The site on thioredoxin from Bacillales posed a mixed chemical problem: a patch of phenylalanine and leucine side chains lay beside loops and strands rich in lysine and aspartate. An antibody Fv had to cover the nonpolar surface while compensating nearby charges for the water it displaced. Every structure and binding effect described here was predicted by computation, and none was measured.

Target sequence: MKELQENELESIKDDVYLLYLYTPFCGTCQLAAKMLSVAEEMLPGVAFYKNNVNYSPVFAKAFQIESVPCFLLFKDGKLVEKGYAFRSVSYLYELIKQKTSETSSM

Starting Fv: VH: QVQLVQSGAEVKKPGASVKVSCKASGYTFTYSQMNWMRQAPGQGLEWMGWILVVLRRRKYADKFQGRVTFTLDTSISTAYMELSRLRSDDTAVYYCARMIWMEEFYLDYWGQGTLVTVSS VL: DVVMTQSPLSLPVTLGQPASISCRSSQSVDPSDPTNFFHWYLQKPGQSPQLLIYKVSNRFSGVPDRFSGSGSGTDFTLKISRVEAEDVGVYYCMQDRNGRNTFGQGTKLEIK

Predicted structure:
């Protein structure tokens, strides 16, 4: 997943993307990142980005981010999912696929 | 309570540019997508594009790609639409409208409109 | 490339009579797509457009129950059970698809 700072978010050109929010010393964030990396390989139509929320206070307030790990899923200028539950790779894959109408490359 | 107030009417010559402002109040400006439409005299509504305020992500209708630019000044909760290389057929009322982007995704509040007249 | 075609374009109606406006889309509205929507707007004389019906059939806050929307796929209908003087204006259907908004040409409702 590509790291984007708060001031780089406007550079996103994708119509369908996931933004993963984390902090460096969050143990559950490391597991969530691993699961998202596998999902990323399975969903080539969805661009995956990550952001260290410690450096993104305006963004965290705007999307009412309550805790990390968190993901935001965007399609066509709309926030279609804000999730705090990562559960499994299978769960993430099916949820992202459903919410974006993307098909697996695998 | 929610209000979108647009800048005043403008008269421009062909080849010039115009910049219309849309000042938001009564809600958190960054929670919205701002849409721009226009309406030529006696004609229907035509969508020009949107800007997703917090992400500054923009989408333009194909017809306006390369001539229109959306910008923001979040310190004063204001969105801007700039249209360049004006032609007489750009004469229209220009509207801003916000989208509630968290649940229902519709244009619930519209500005009062800004008449732009392009004449030689 | 969505084209929204309204019929009729001019609709003179006697007060108290029903009215019906059709909208046909060149691209289907997919209810399983969480970013694909169909709405109706009303622009009263001298005013900005206002939301009337969202997601095909839901009346927006403050819209009287004499207004109803229906349809699916490519064919949609707005009905007014009994037209009142305040209903005068231009009615627009709109589809939000692939992050793009497309309006119909408008139907001008007038009292005879």

Residues were numbered sequentially along each chain, with antibody positions marked heavy or light. Each step was compared with the incumbent, the best design up to that point.

## Step 1: light Asn98Tyr

Light Asn98Tyr, in CDR-L3, greatly underperformed the starting design in silico. The asparagine had only grazed target Asp76, and the variant could not be placed reliably on the target. A rigid aromatic ring may have been hard to accommodate, but the contacts did not establish a cause.

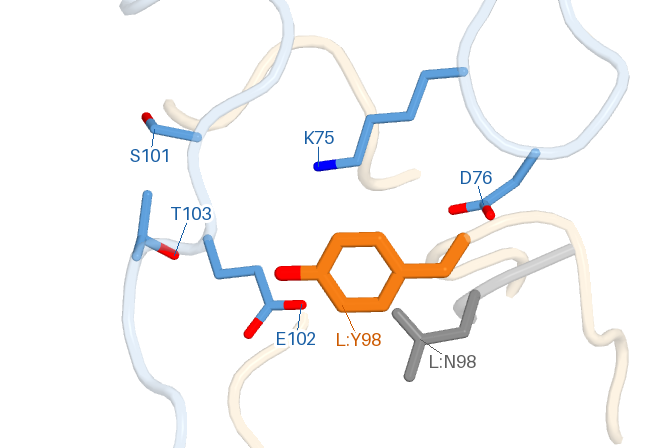
Light Asn98Tyr near target Lys75, Asp76 and Glu102, with the old side chain gray, the new one orange and target residues blue. In every panel, a dashed line is a polar contact in that particular model; the text counts only contacts that most of the models share.

## Step 2: heavy Leu55Trp and Arg56Tyr

Together, heavy Leu55Trp and Arg56Tyr underperformed by a wide margin in silico. In CDR-H2, the leucine had nestled among target Leu9, Phe59, Phe63 and Phe74 and made a backbone hydrogen bond to target Glu10, against which the arginine rested. No dependable complex emerged for the variant. Tryptophan may have overfilled the hydrophobic pocket, although neither substitution was tested alone.

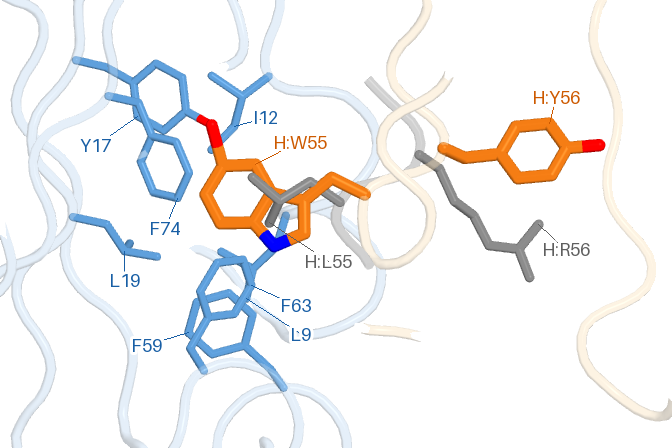
Heavy Leu55Trp and Arg56Tyr with target Leu9, Phe59, Phe63 and Phe74.

## Step 3: light Asn98Lys

Light Asn98Lys outperformed the starting design in silico and became the incumbent. Lysine kept the marginal contact with target Asp76 and also brushed target Glu102. Elsewhere, heavy Tyr31 gained packing against target Phe63, light Asp30 against target Thr103, and light Asp33 against target Glu102. A flexible cation plausibly suited its acidic neighbours, even without a salt bridge.

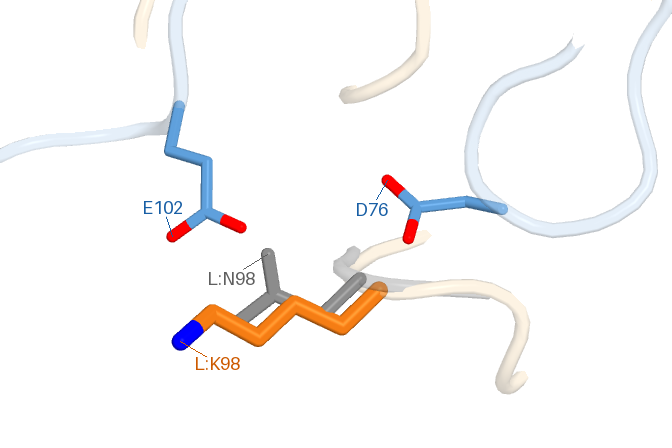
Light Asn98Lys with target Asp76 and Glu102.

## Step 4: heavy Tyr31Arg and light Ser28Thr

The combination of heavy Tyr31Arg and light Ser28Thr outperformed the incumbent in silico, and both were carried forward. In CDR-H1, tyrosine had lain against target Ala62 and Phe63, whereas arginine met Ala62 and the polar Gln64. In CDR-L1, threonine gave up the serine's faint contact with target Thr103, and the packing just gained by light Asp30 and Asp33 disappeared. Arginine may have suited the polar rim of the patch, but the paired change left the credit unassigned.

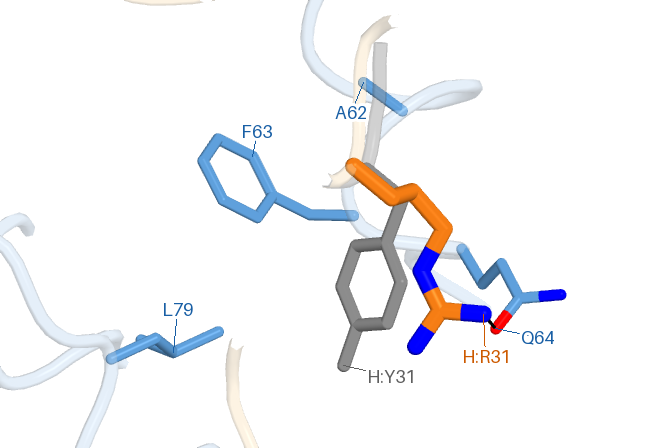
Heavy Tyr31Arg with target Ala62, Phe63 and Gln64.

## Step 5: heavy Val54Tyr

With heavy Val54Tyr, the design underperformed in silico. This CDR-H2 valine had touched target Ala62 and Phe63; tyrosine additionally reached target Val58 and Phe59 and hydrogen-bonded to target Glu6. However, heavy Leu55 lost its packing against target Phe59, suggesting that the larger ring gained contacts at its neighbour's expense.

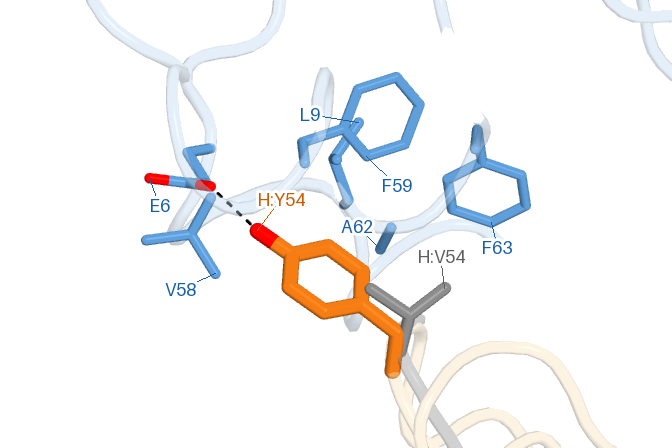
Heavy Val54Tyr with target Glu6, Val58, Phe59, Ala62 and Phe63.

## Step 6: light Gly99Asn

Light Gly99Asn underperformed severely in silico. The CDR-L3 glycine had sat just within reach of target Asp76, and the variant's position on the target was uncertain. The loop may have lacked room for a side chain or needed a backbone conformation that favors glycine.

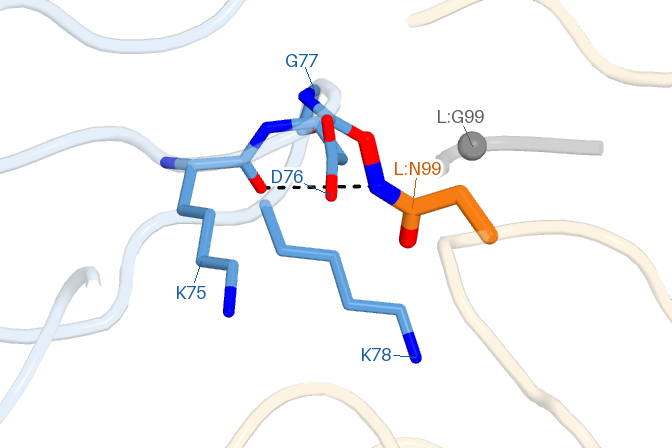
Light Gly99Asn beside target Lys75, Asp76, Gly77 and Lys78.

## Step 7: heavy Trp101Phe

In silico, heavy Trp101Phe outperformed the incumbent and replaced it. Both rings at this CDR-H3 position packed against target Phe63 and Leu79, but the phenylalanine variant added a hydrogen bond between its backbone and that of Leu79. Heavy Val54 also gained contact with target Phe59, and light Pro34 with target Val80. The smaller ring probably let the loop settle against the target strand while preserving hydrophobic cover.

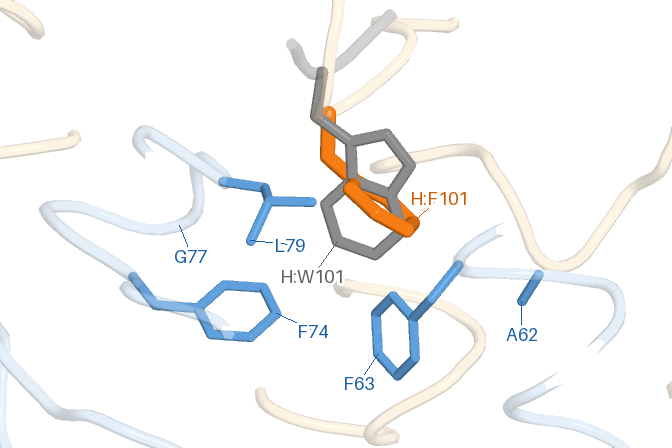
Heavy Trp101Phe with target Phe63, Phe74 and Leu79.

## Step 8: heavy Phe105Leu

Heavy Phe105Leu, also in CDR-H3, underperformed the new incumbent in silico. Both residues rested against target Lys78, so the contacts alone did not explain the difference. An aromatic face can offer lysine a broad surface and a cation–π interaction, either of which might have been missed.

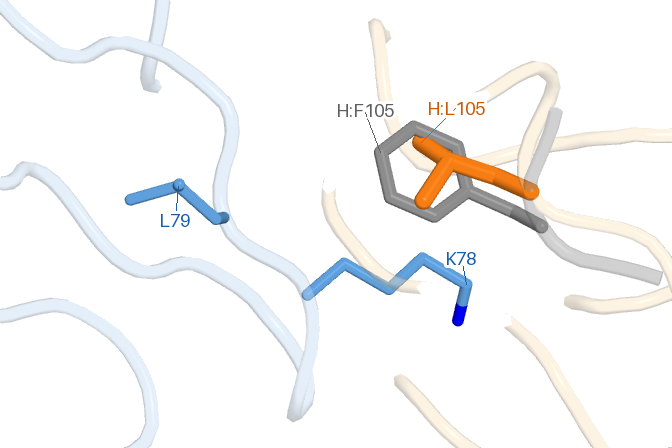
Heavy Phe105Leu with target Lys78 and Leu79.

## Step 9: light Gly99Glu

The light Gly99Glu variant greatly underperformed in silico. Glycine had skimmed target Asp76 and Lys78, while glutamate yielded no trustworthy binding geometry. Repulsion from Asp76 was possible, but the similar result with neutral asparagine pointed more toward limited space or backbone strain.

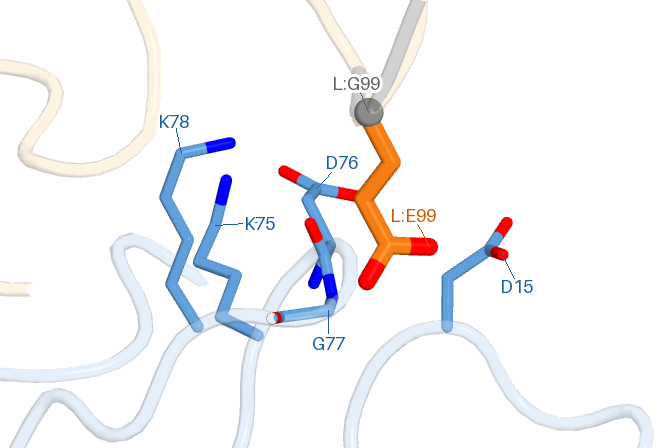
Light Gly99Glu, laid onto the earlier design's pose, with target Asp76, Gly77 and Lys78.

## Step 10: light Asp96Gln

Light Asp96Gln underperformed the incumbent in silico. The CDR-L3 aspartate had formed a salt bridge with target Lys78, which glutamine scarcely contacted. The neutral amide probably left that lysine, flanked by nonpolar antibody side chains, with poorer compensation for its charge.

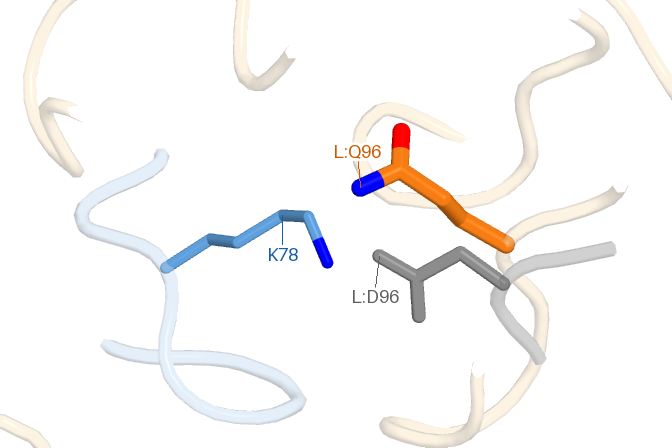
Light Asp96Gln with target Lys78.

## Step 11: heavy Phe101His

Heavy Phe101His gave a design that underperformed in silico. Histidine stayed against target Phe63 but lost both the packing and the backbone hydrogen bond with target Leu79. Heavy Leu55 also lost contact with target Phe63, while heavy Arg31 traded packing for a hydrogen bond at target Gln64. Considered alongside tryptophan, this suggested that the ring needed to be nonpolar as well as compact.

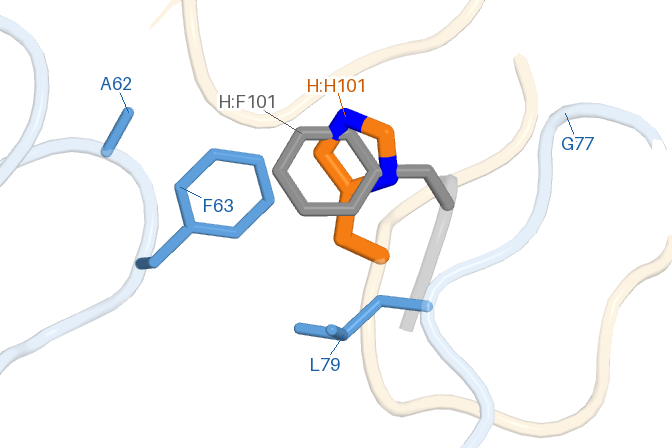
Heavy Phe101His with target Phe63 and Leu79.

## Step 12: heavy Arg31Asp

The charge reversal heavy Arg31Asp underperformed in silico. Arginine had spanned target Ala62 and Gln64, whereas aspartate only grazed Ala62, and heavy Val54 lost its packing against target Phe59 and Ala62. Shorter reach was a plausible cause, though it could not be separated from the change in charge.

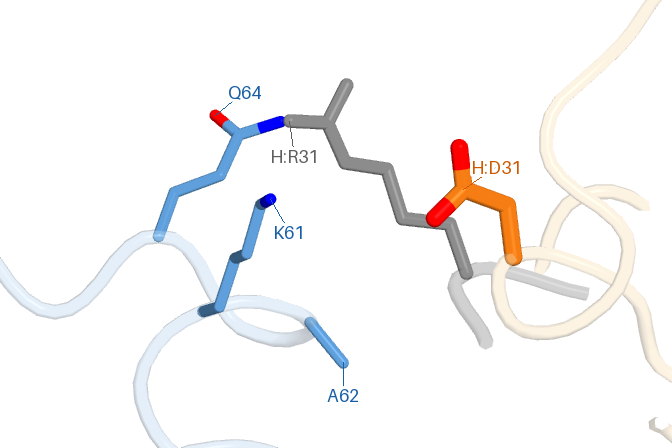
Heavy Arg31Asp with target Lys61, Ala62 and Gln64.

## Step 13: heavy Arg31Tyr and Phe105Pro

Paired, heavy Arg31Tyr and Phe105Pro underperformed by a large margin in silico. Tyrosine retained target Ala62 but not Gln64, and proline hardly reached target Lys78. Heavy Phe101 lost its packing and hydrogen bond with target Leu79, although light Lys98 gained a salt bridge to target Glu102. Proline may have distorted CDR-H3, but its share of the loss was not isolated.

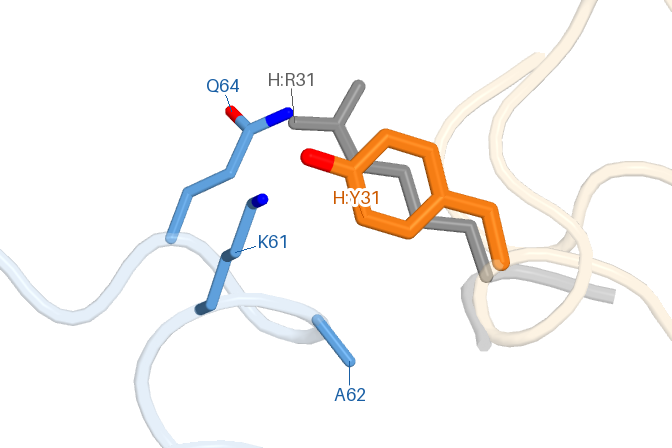
Heavy Arg31Tyr with target Lys61, Ala62 and Gln64.

## Step 14: heavy Met102Trp and Phe105Gly

Heavy Met102Trp with Phe105Gly underperformed severely in silico. In CDR-H3, tryptophan kept the methionine's contacts with target Phe63 and Leu79 but not Gln64, and glycine made no lasting contact where phenylalanine had covered target Lys78. Packing was also lost between heavy Arg31 and target Gln64, and between heavy Leu55 and target Phe63. Added bulk, an uncovered lysine or a looser loop could each have contributed.

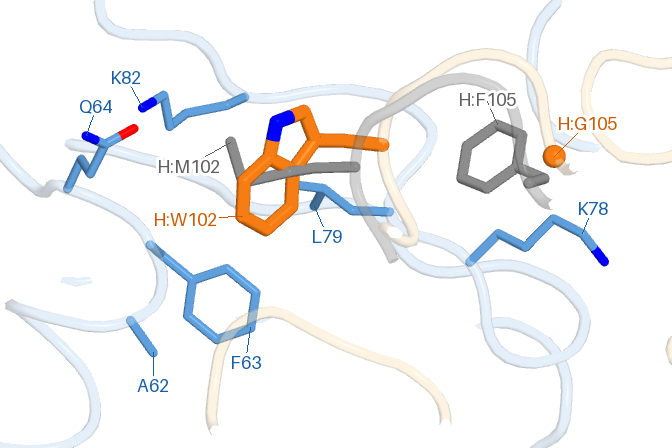
Heavy Met102Trp and Phe105Gly with target Phe63, Gln64, Lys78 and Leu79.

## Step 15: light Thr35Asp

Light Thr35Asp greatly underperformed the incumbent in silico. The CDR-L1 threonine had hydrogen-bonded to target Lys75 and Asp76 and packed against both, as well as target Lys78. Aspartate held none of these contacts, perhaps because its carboxylate could not donate a hydrogen bond and was repelled by Asp76. New packing of heavy Arg57 against target Lys13 and a hydrogen bond from light Ser32 to target Lys75 did not compensate.

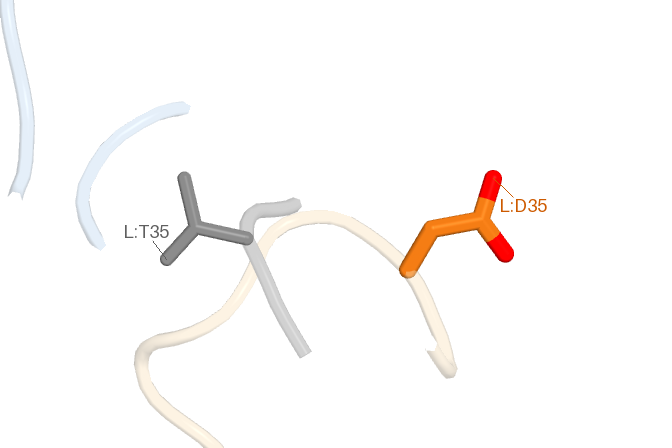
Light Thr35Asp, with the old binder laid onto the new pose and no target residue close enough to be drawn.

## Step 16: light Phe37Tyr

In silico, light Phe37Tyr underperformed the incumbent. Either ring at this CDR-L1 position lay against target Lys78, but with tyrosine, light Thr35 lost its hydrogen bond to target Lys75 and its packing against target Asp76. The added hydroxyl may have shifted the loop, at a cost greater than the benefit of ending a like-charge approach between light Asp33 and target Asp76.

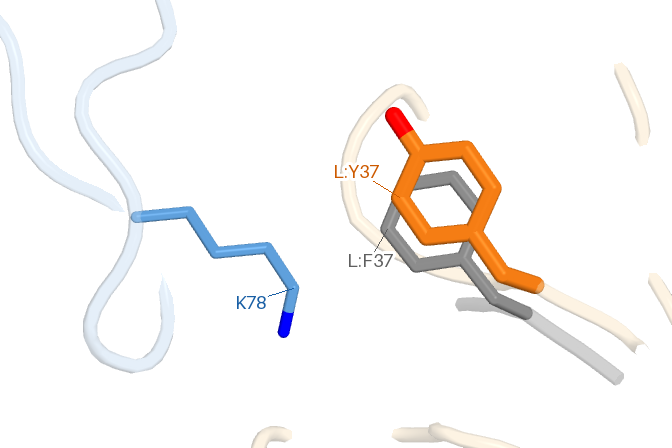
Light Phe37Tyr with target Lys78.

## The best design and the preferences of the site

The best design came from step 7 and far outperformed the starting Fv in silico, with a confidently predicted interface. It carried heavy Tyr31Arg and Trp101Phe together with light Ser28Thr and Asn98Lys.

Final Fv: VH: QVQLVQSGAEVKKPGASVKVSCKASGYTFTRSQMNWMRQAPGQGLEWMGWILVVLRRRKYADKFQGRVTFTLDTSISTAYMELSRLRSDDTAVYYCARMIFMEEFYLDYWGQGTLVTVSS VL: DVVMTQSPLSLPVTLGQPASISCRSSQTVDPSDPTNFFHWYLQKPGQSPQLLIYKVSNRFSGVPDRFSGSGSGTDFTLKISRVEAEDVGVYYCMQDRKGRNTFGQGTKLEIK

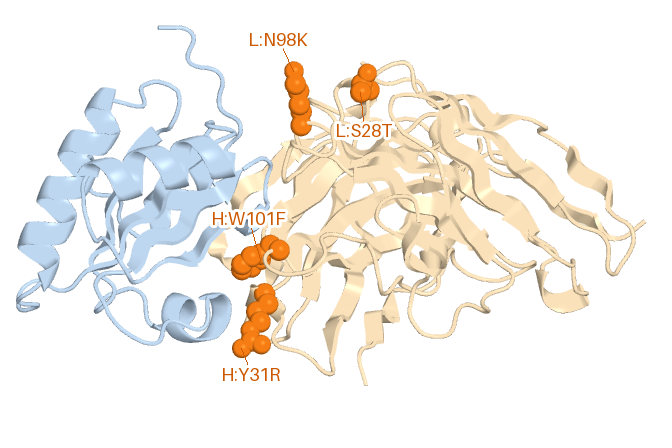
The final complex, with the target pale blue, the binder pale orange and side chains that differ from the start as orange spheres.

The predictions favored nonpolar side chains of moderate size over target Phe59, Phe63, Phe74 and Leu79. Heavy Val54, Leu55, Phe101 and Met102 supplied this cover, with heavy Leu55 and Phe101 adding backbone hydrogen bonds, although heavy positions 55 and 102 were varied only in paired substitutions. At the margins, long cationic residues were preferred: arginine at heavy 31 and lysine at light 98.

Around target Lys75 to Lys78, the predictions favored phenylalanines at heavy 105 and light 37, a carboxylate at light 96 to pair with target Lys78, a small neutral hydrogen-bonding residue at light 35, and glycine at light 99. They disfavored oversized or polar rings on the hydrophobic patch, tyrosine at light 98, new acidic groups beside target Asp76, and removal of either the aromatic cover or the countercharge from target Lys78.